Engineer: Which surface of the target does this binder cover?

Analyst: A stretch of helices and loops on the transposase of an IS642-like element from Bacillales, with hydrophobic side chains, polar loop residues and a cluster of arginines.

Engineer: The target sequence, possibly a single domain, is: MKRLKITNDHGWTPRTLRKEERKIKNISLRQRVIAVRLVMEGYLGKDVASMLNLCRQSVAFYVSLFNEGGLDLLLDRKYPPGREPFLTPEQQQELKQTILTHTPAELGWDIASSWNTRILQSYIREHYGVDMSREGIRKLLHRM

The starting 64-residue minibinder is: HEEIDENGMTKAQREERDDNIEAQRVIIGLLKELIKKSKSKKQKERYKRFLKQYQRNLAEALAQ

This is the structural model for those sequences.
């Protein structure tokens, strides 16, 4: 299983992250910082998810946000807090390529000649293990 | 008893149709962008084939 990794600490350490955690009143946002700190301390992503009662995909997403833009991006309001499942950026790119190069029928997935949110929901569950709502998939498509 | 419109569709069926239409429109837009960006004639023709297929499916959904 591939291990989550802090690739850019942006000048943060576990100690300084712990200090910032104490200042954050919003429980969901505080958990994001805790998740990143635990990964920085060497915990496996699956263990962090279990400890914080988050899905693994959420932990991976928070780590990717922190690697990209530090605490500022991690705490950005446009990324919803909580336990909602979603795809990693890598998985989103892979899905985009699949949609634009293959029909569901060509993959043996469905008889359909075009993707829609119902077919995508089934595909994402089976290939990525993520239960996205159809509304979440619609929003994902608009972000692509 | 669910309400049925003049086309014989329930509210749930209309919502499903509208969701399919929205998804198809987004994918059509993405394909058009790829056609503009593509430098390969072979790849461009592949995307144009997909685009025609999606446009056909969208027209069918709009006719419901």
């Amino acid at each position: 299983m591939k291990r989550l990794k802090i690739t850019n600490d942006h000048g943060w350490t576990p100690r300084t992250l712990r200090k910032e955690e104490r200042k954050i009143k919003n429980i969901s946002l505080r958990q994001r910082v805790i998740a990143v700190r635990l990964v920085m301390e060497g915990y496996l992503g699956k263990d962090v998810a279990s400890m914080l009662n988050l899905c693994r995909q959420s932990v991976a997403f928070y780590v990717s946000l922190f690697n990209e833009g530090g605490l500022d991006l991690l705490l950005d309001r446009k990324y919803p807090p909580g336990r909602e499942p979603f795809l990693t950026p890598e998985q989103q790119q892979e899905l985009k390529q699949t949609i634009l190069t293959h029909t569901p029928a060509e993959l043996g997935w469905d008889i359909a000649s075009s993707w829609n949110t119902r077919i995508l929901q089934s595909y994402i569950r089976e290939h990525y293990g993520v239960d996205m709502s159809r509304e979440g998939i619609r929003k994902l498509l608009h972000r692509m | 008893h669910e309400e049925i419109d003049e086309n014989g569709m329930t509210k749930a069926q209309r919502e499903e149709r509208d969701d399919n239409i929205e998804a198809q429109r987004v994918i059509i837009g993405l394909l058009k962008e790829l056609i503009k960006k593509s430098k390969s004639k072979k790849q461009k023709e592949r995307y144009k084939r997909f685009l025609k297929q999606y446009q056909r499916n969208l027209a069918e959904a709009l006719a419901q």

How do they meet?

Analyst: The binder's first helix runs from target Arg134 and Arg138 past Thr117 to Leu100. Its second lies by target Thr101 and Ser114. All structures and binding effects here are computed predictions, not laboratory measurements.

Engineer: Each round compares a binder edit with the incumbent, the best design so far. What does Gln24Tyr do?

Analyst: It is predicted to boost binding greatly and gives the new incumbent. On the first helix, glutamine only grazes target Ser114, whereas tyrosine rests against target Asn116. Binder Asn20 also shifts its hydrogen bonding from target Asn116 to Thr117, backbone included, so the ring may help seat this whole segment.

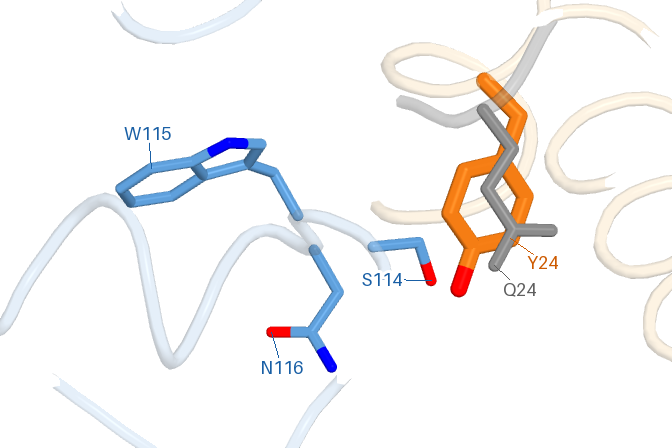
Gln24Tyr is shown with the old side chain in gray, the new in orange, and target Ser114, Trp115 and Asn116 in blue. Throughout, dashed lines are the polar contacts of just the one model drawn; the text counts only contacts that most of the models share.

Engineer: And Glu15Gln, earlier on that helix?

Analyst: Predicted binding is about the same, so the incumbent stays. The neutral amide gives up a salt bridge to target Arg134, which appears dispensable.

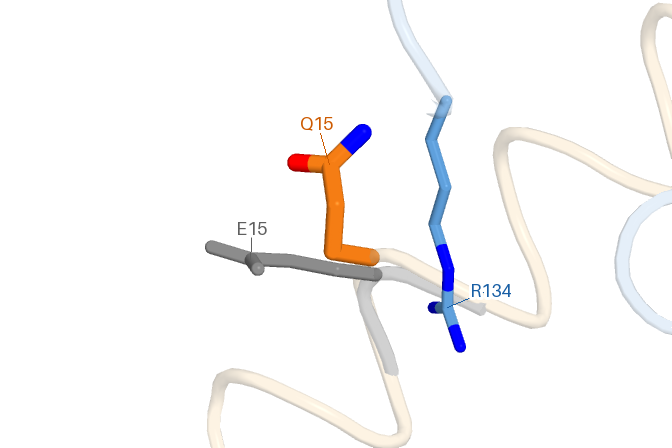
Glu15Gln is shown beside target Arg134.

Engineer: What about Ile27Val?

Analyst: That is predicted to diminish binding sharply. Isoleucine, on the first helix, lies against target Ile99, while valine only skims target Ile99 and Leu100. Being one carbon smaller, it probably leaves this hydrophobic patch underfilled.

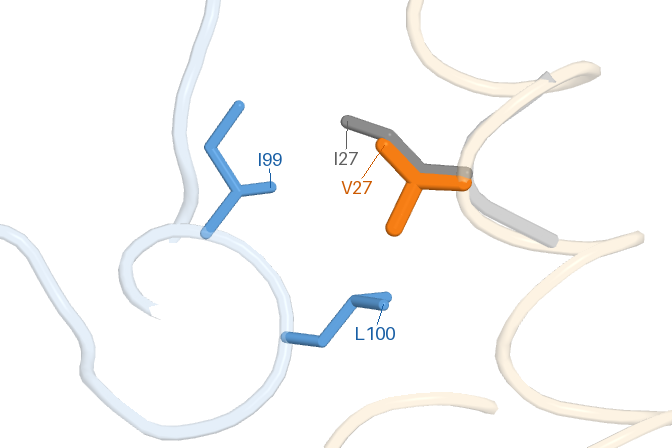
Ile27Val appears with target Ile99 and Leu100.

Engineer: How does Ala23Phe fare, one turn back?

Analyst: It is predicted to boost binding, and joins Tyr24 in the incumbent. Alanine hardly reaches target Thr117 and Leu141; phenylalanine meets both, plus target Trp115 and Asn116. Binder Ile27 also gains target Leu100. Filling that space seems to outweigh some packing lost by binder Glu22 and Val26.

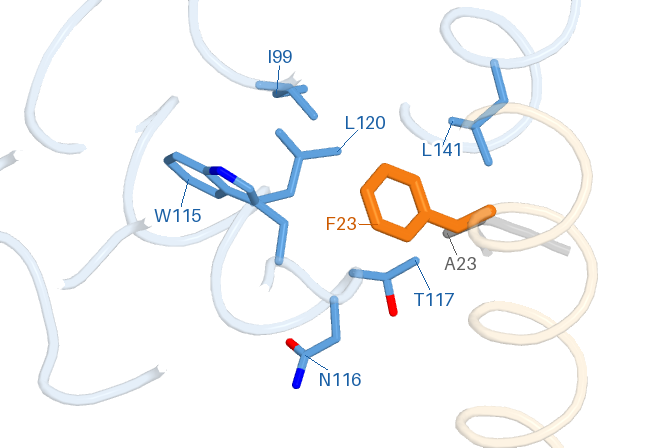
Ala23Phe is drawn among target Ile99, Trp115, Asn116, Thr117, Leu120 and Leu141.

Engineer: What happens with Tyr24Ser?

Analyst: The edit is predicted to diminish binding. Serine loses the ring's contact with target Asn116, binder Asn20 lets go of target Thr117, and binder Ile27 leaves target Ile99. Gains elsewhere, including a salt bridge from binder Glu16 to target Arg134, apparently cannot compensate.

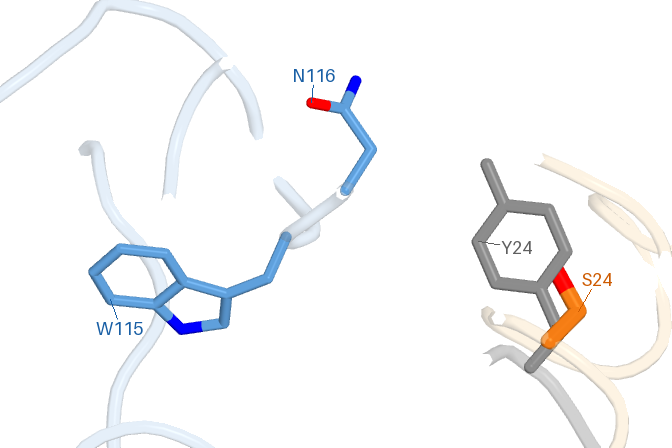
Tyr24Ser is shown near target Trp115 and Asn116.

Engineer: And Phe50Tyr, on the second helix?

Analyst: Predicted binding holds level, and Phe50 stays. Phenylalanine lies along target Leu100 through Thr103. Tyrosine keeps part of that packing and hydrogen-bonds to target Glu106 and the Thr101 backbone, seemingly an even trade.

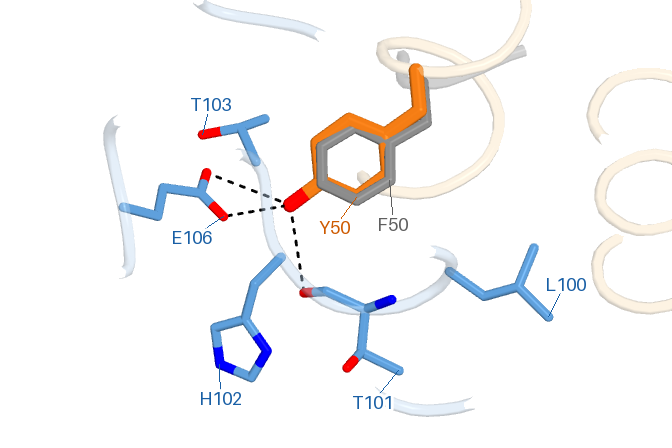
Phe50Tyr appears with target Leu100 through Thr103 and Glu106.

Engineer: What does Tyr24Pro do?

Analyst: It is predicted to diminish binding greatly. As with serine, the contact with target Asn116 goes, along with binder Asn20's bonds to target Thr117. Proline also lacks the backbone hydrogen a helix uses, which may explain the heavier penalty.

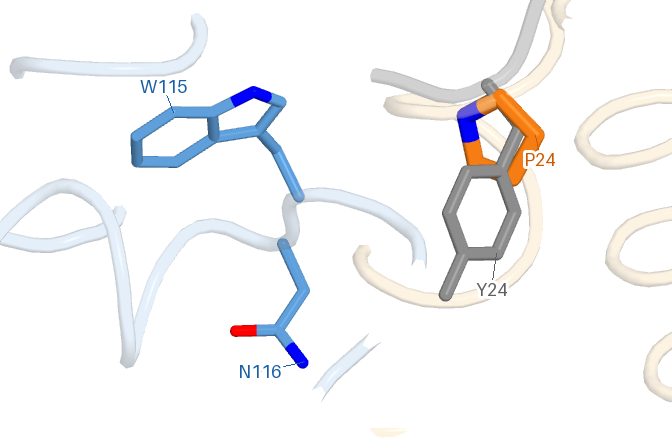
Tyr24Pro is drawn beside target Trp115 and Asn116.

Engineer: How about Glu22Tyr, on the first helix?

Analyst: No real change is predicted, so the incumbent stands. Glutamate touches target Leu141 and hydrogen-bonds to target His142. Tyrosine swaps that bond for packing against target Arg138, which loses its salt bridge with binder Asp19. These changes may cancel.

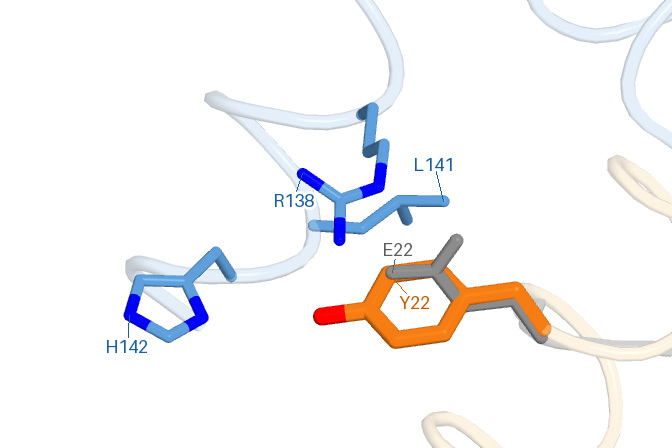
Glu22Tyr is shown with target Arg138, Leu141 and His142.

Engineer: And Asn20Ser, on the same helix?

Analyst: This one is predicted to diminish binding severely. Asparagine hydrogen-bonds to the side chain and backbone of target Thr117, while serine, probably too short, finds no lasting partner. Binder Tyr24, Ile27 and Leu30 lose packing too, suggesting that Asn20 helps position the helix.

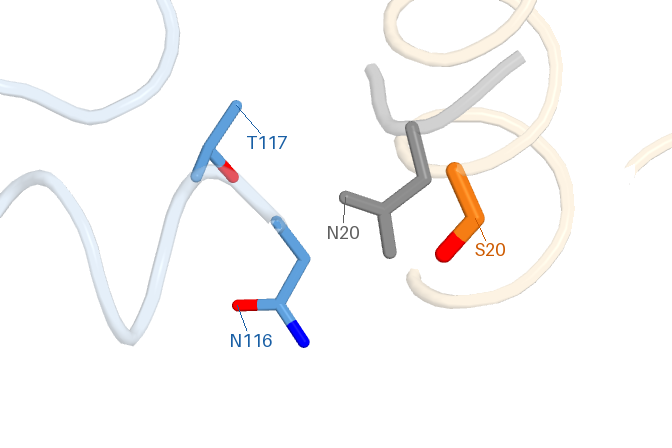
Asn20Ser appears beside target Asn116 and Thr117.

Engineer: What comes of Glu22Ser?

Analyst: Predicted binding is essentially unchanged, and the edit is not kept. Serine drops the bond to target His142 and only brushes target Leu141, while binder Glu16 and Asn20 gain packing. The glutamate's contacts look optional.

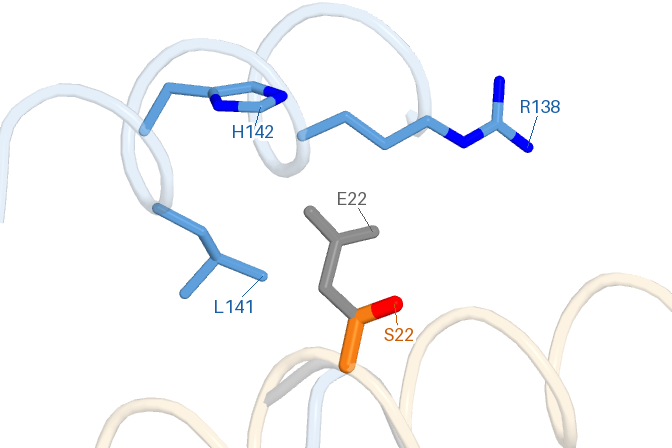
Glu22Ser is drawn with target Arg138, Leu141 and His142.

Engineer: And Tyr47Phe, on the second helix?

Analyst: The round is a predicted tie, leaving the incumbent in place. Either ring sits at the fringe of target Leu100 and Thr101, so the hydroxyl seems to contribute little.

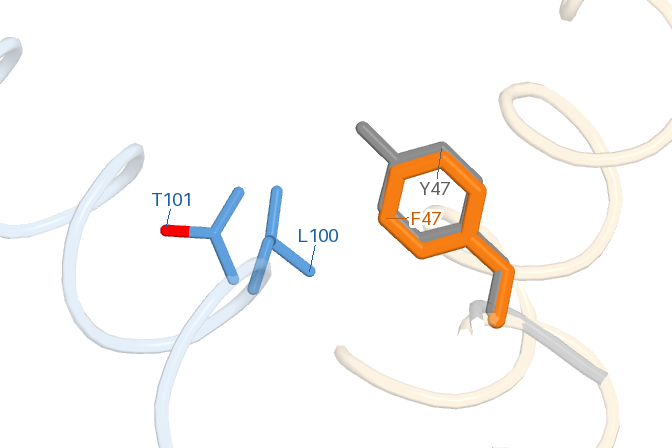
Tyr47Phe is shown near target Leu100 and Thr101.

Engineer: How does Tyr24Asn fare?

Analyst: Asparagine there is predicted to diminish binding. It fails to hold target Asn116, and binder Asn20 and Ile27 again lose target Thr117 and Ile99, respectively. Like glutamine, serine and proline, it lacks the broad aromatic face that this loop seems to favor.

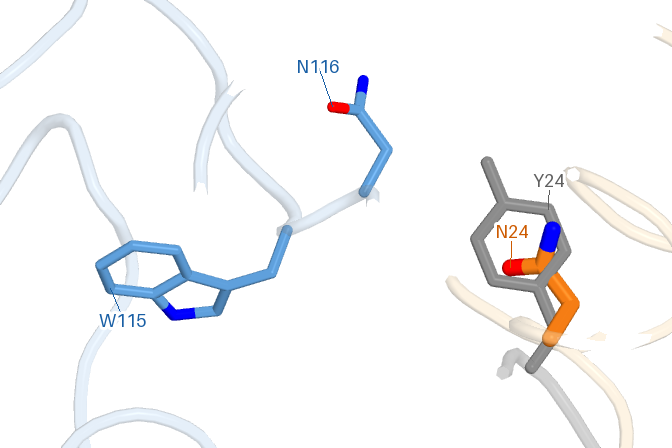
Tyr24Asn appears with target Trp115 and Asn116.

Engineer: What about Phe50Gln?

Analyst: Binding is predicted to stay much the same, and the incumbent remains. Glutamine keeps none of the ring's packing along target Leu100 through Thr103, and binder Tyr54 loses packing against target Trp115. The contacts do not explain why this is tolerated.

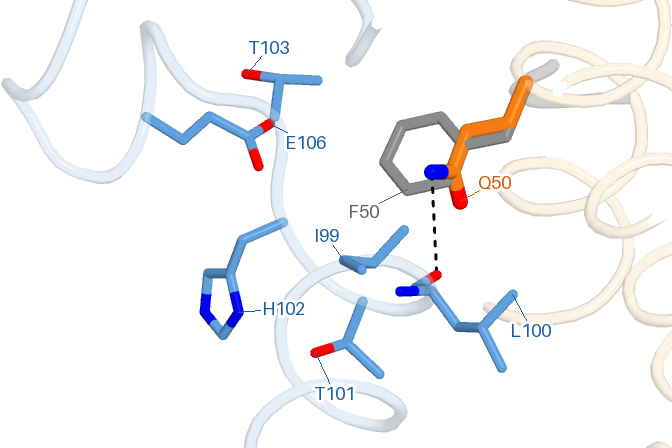
Phe50Gln is drawn with target Ile99 through Thr103 and Glu106.

Engineer: What does Asn20His do?

Analyst: It is predicted to diminish binding steeply. Histidine leans on target Asn116 instead of bonding to target Thr117, and binder Tyr24, Ile27 and Leu30 lose packing as they do with serine. With both a smaller and a larger polar residue falling short, the amide's reach and geometry probably matter.

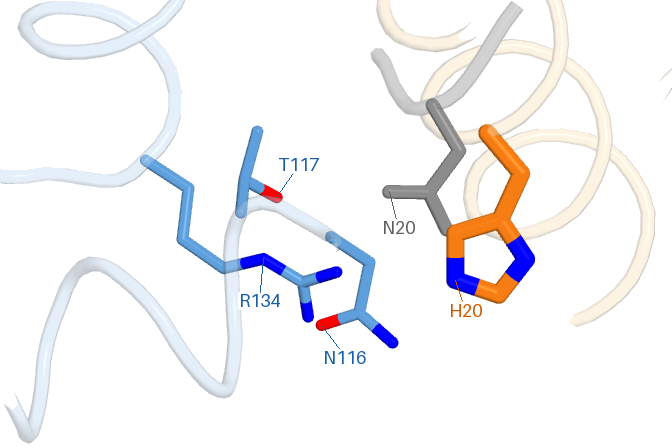
Asn20His is shown among target Asn116, Thr117 and Arg134.

Engineer: And Glu22Leu?

Analyst: The prediction is about even, so Glu22 stays. Leucine lies against target Arg138, Leu141 and His142 but cannot make glutamate's hydrogen bond. Acidic, aromatic, small and aliphatic side chains all fare alike here.

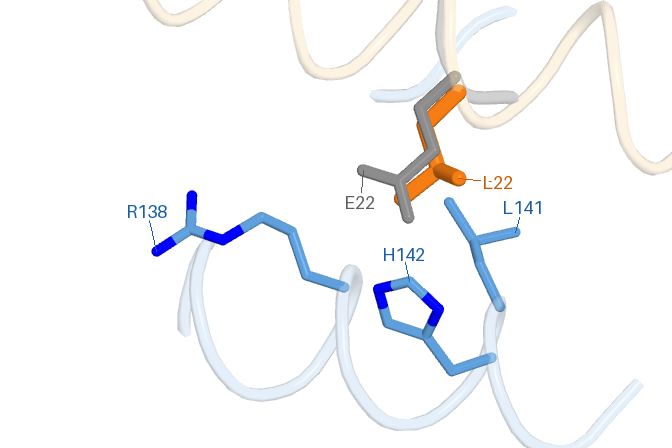
Glu22Leu appears beside target Arg138, Leu141 and His142.

Engineer: What happens with Lys42Ala?

Analyst: Predicted binding hardly moves, and the edit is set aside. Neither residue at this second-helix position keeps a contact with the target, which fits that result.

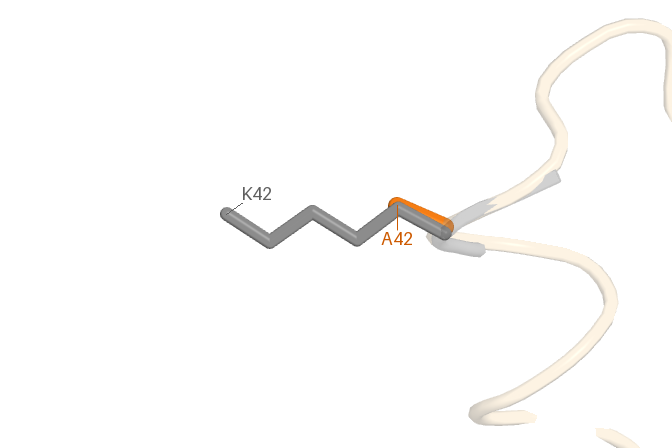
Lys42Ala is shown with no target residue close enough to draw.

Engineer: How about Glu15Asn?

Analyst: It is predicted to leave binding about where it is, with no change of incumbent. In this design glutamate simply rests against target Arg134, and asparagine does likewise. Binder Asp19 loses its salt bridge to target Arg138 at no evident cost.

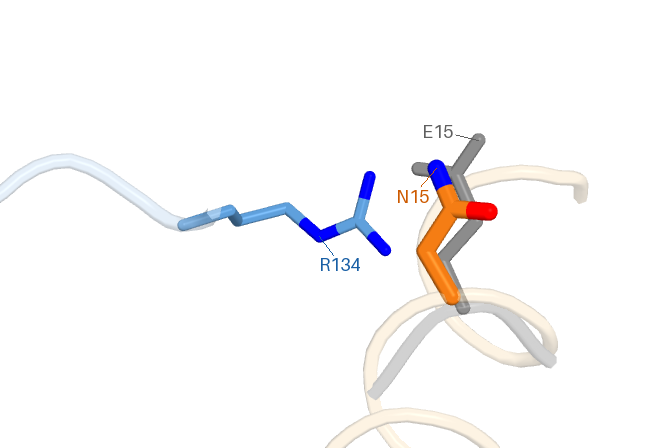
Glu15Asn is drawn next to target Arg134.

Engineer: And Ile27Trp?

Analyst: Tryptophan is predicted to diminish binding. It keeps target Ile99 and Leu100 and adds target Lys96 and Met144, but binder Leu30 loses target Leu100, and binder Tyr54 loses packing against target Trp115. The large ring may crowd the interface. Taken with valine, this suggests a space sized for isoleucine.

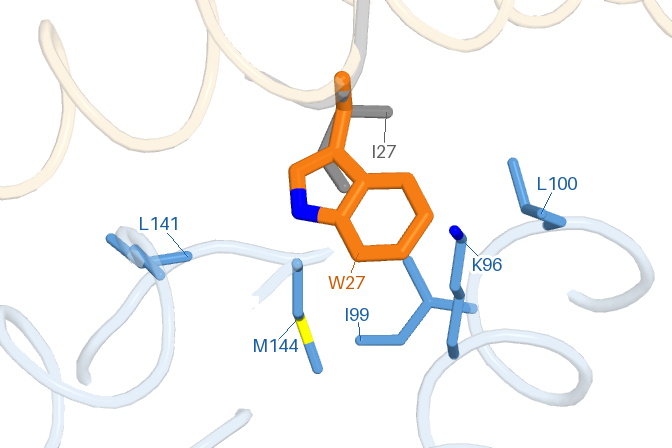
Ile27Trp appears among target Lys96, Ile99, Leu100, Leu141 and Met144.

Engineer: What does Glu15Phe do?

Analyst: That edit is predicted to diminish binding greatly. Phenylalanine loses touch with target Arg134, while binder Asn20 releases target Thr117 and binder Tyr24 leaves target Asn116. Glutamine loses the arginine harmlessly in an earlier incumbent, so the likelier cause is a bulky ring unsettling how the helix sits.

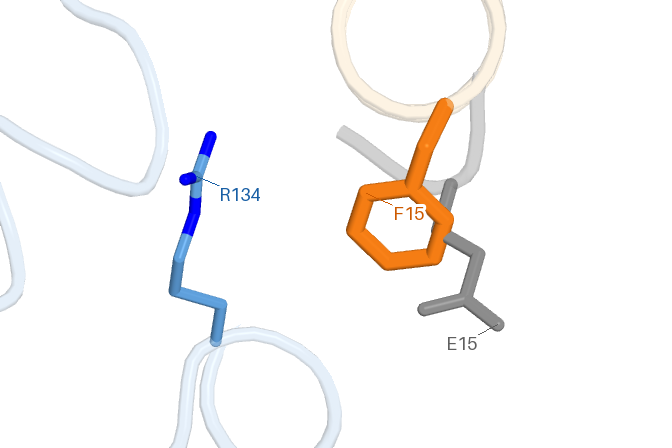
Glu15Phe is shown with target Arg134.

Engineer: Which design is best overall?

Analyst: Ala23Phe + Gln24Tyr, which is predicted to boost binding greatly over the start and has a confidently modelled interface. Its sequence is: HEEIDENGMTKAQREERDDNIEFYRVIIGLLKELIKKSKSKKQKERYKRFLKQYQRNLAEALAQ

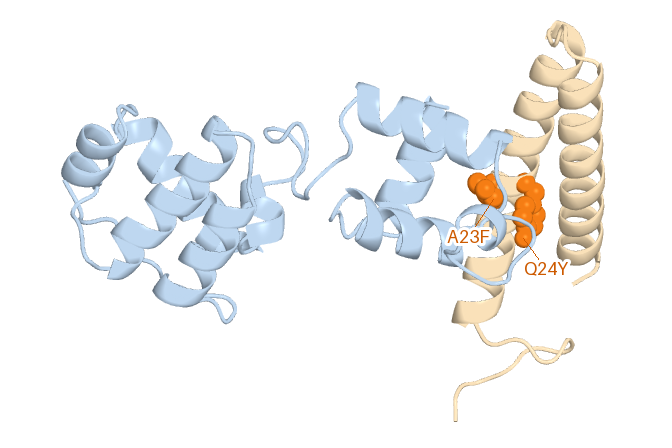
The whole complex shows the target in pale blue and the binder in pale orange, with the Ala23Phe + Gln24Tyr side chains as orange spheres.

Engineer: So what does this target want from a binder?

Analyst: The predictions favor a closely fitted core on the binder's first helix: asparagine at 20 to hydrogen-bond with target Thr117, phenylalanine at 23 between target Trp115 and Leu141, tyrosine at 24 against target Asn116, and isoleucine at 27 on target Ile99 and Leu100. Binder Asp19 pairs with target arginines, Leu30, Leu31 and Leu34 cover target Leu100, and binder Arg46, Tyr54 and Asn57 add hydrogen bonds, though no round edits these positions.

Binder positions 22, 42, 47 and 50 tolerate the replacements tried, and 15 accepts polar amides. The predictions disfavor phenylalanine at 15, serine or histidine at 20, proline or smaller polar residues at 24, and valine or tryptophan at 27. Extra contacts alone do not ensure better predicted binding, and every edit that breaks binder Asn20's bonds to target Thr117 is predicted to diminish it.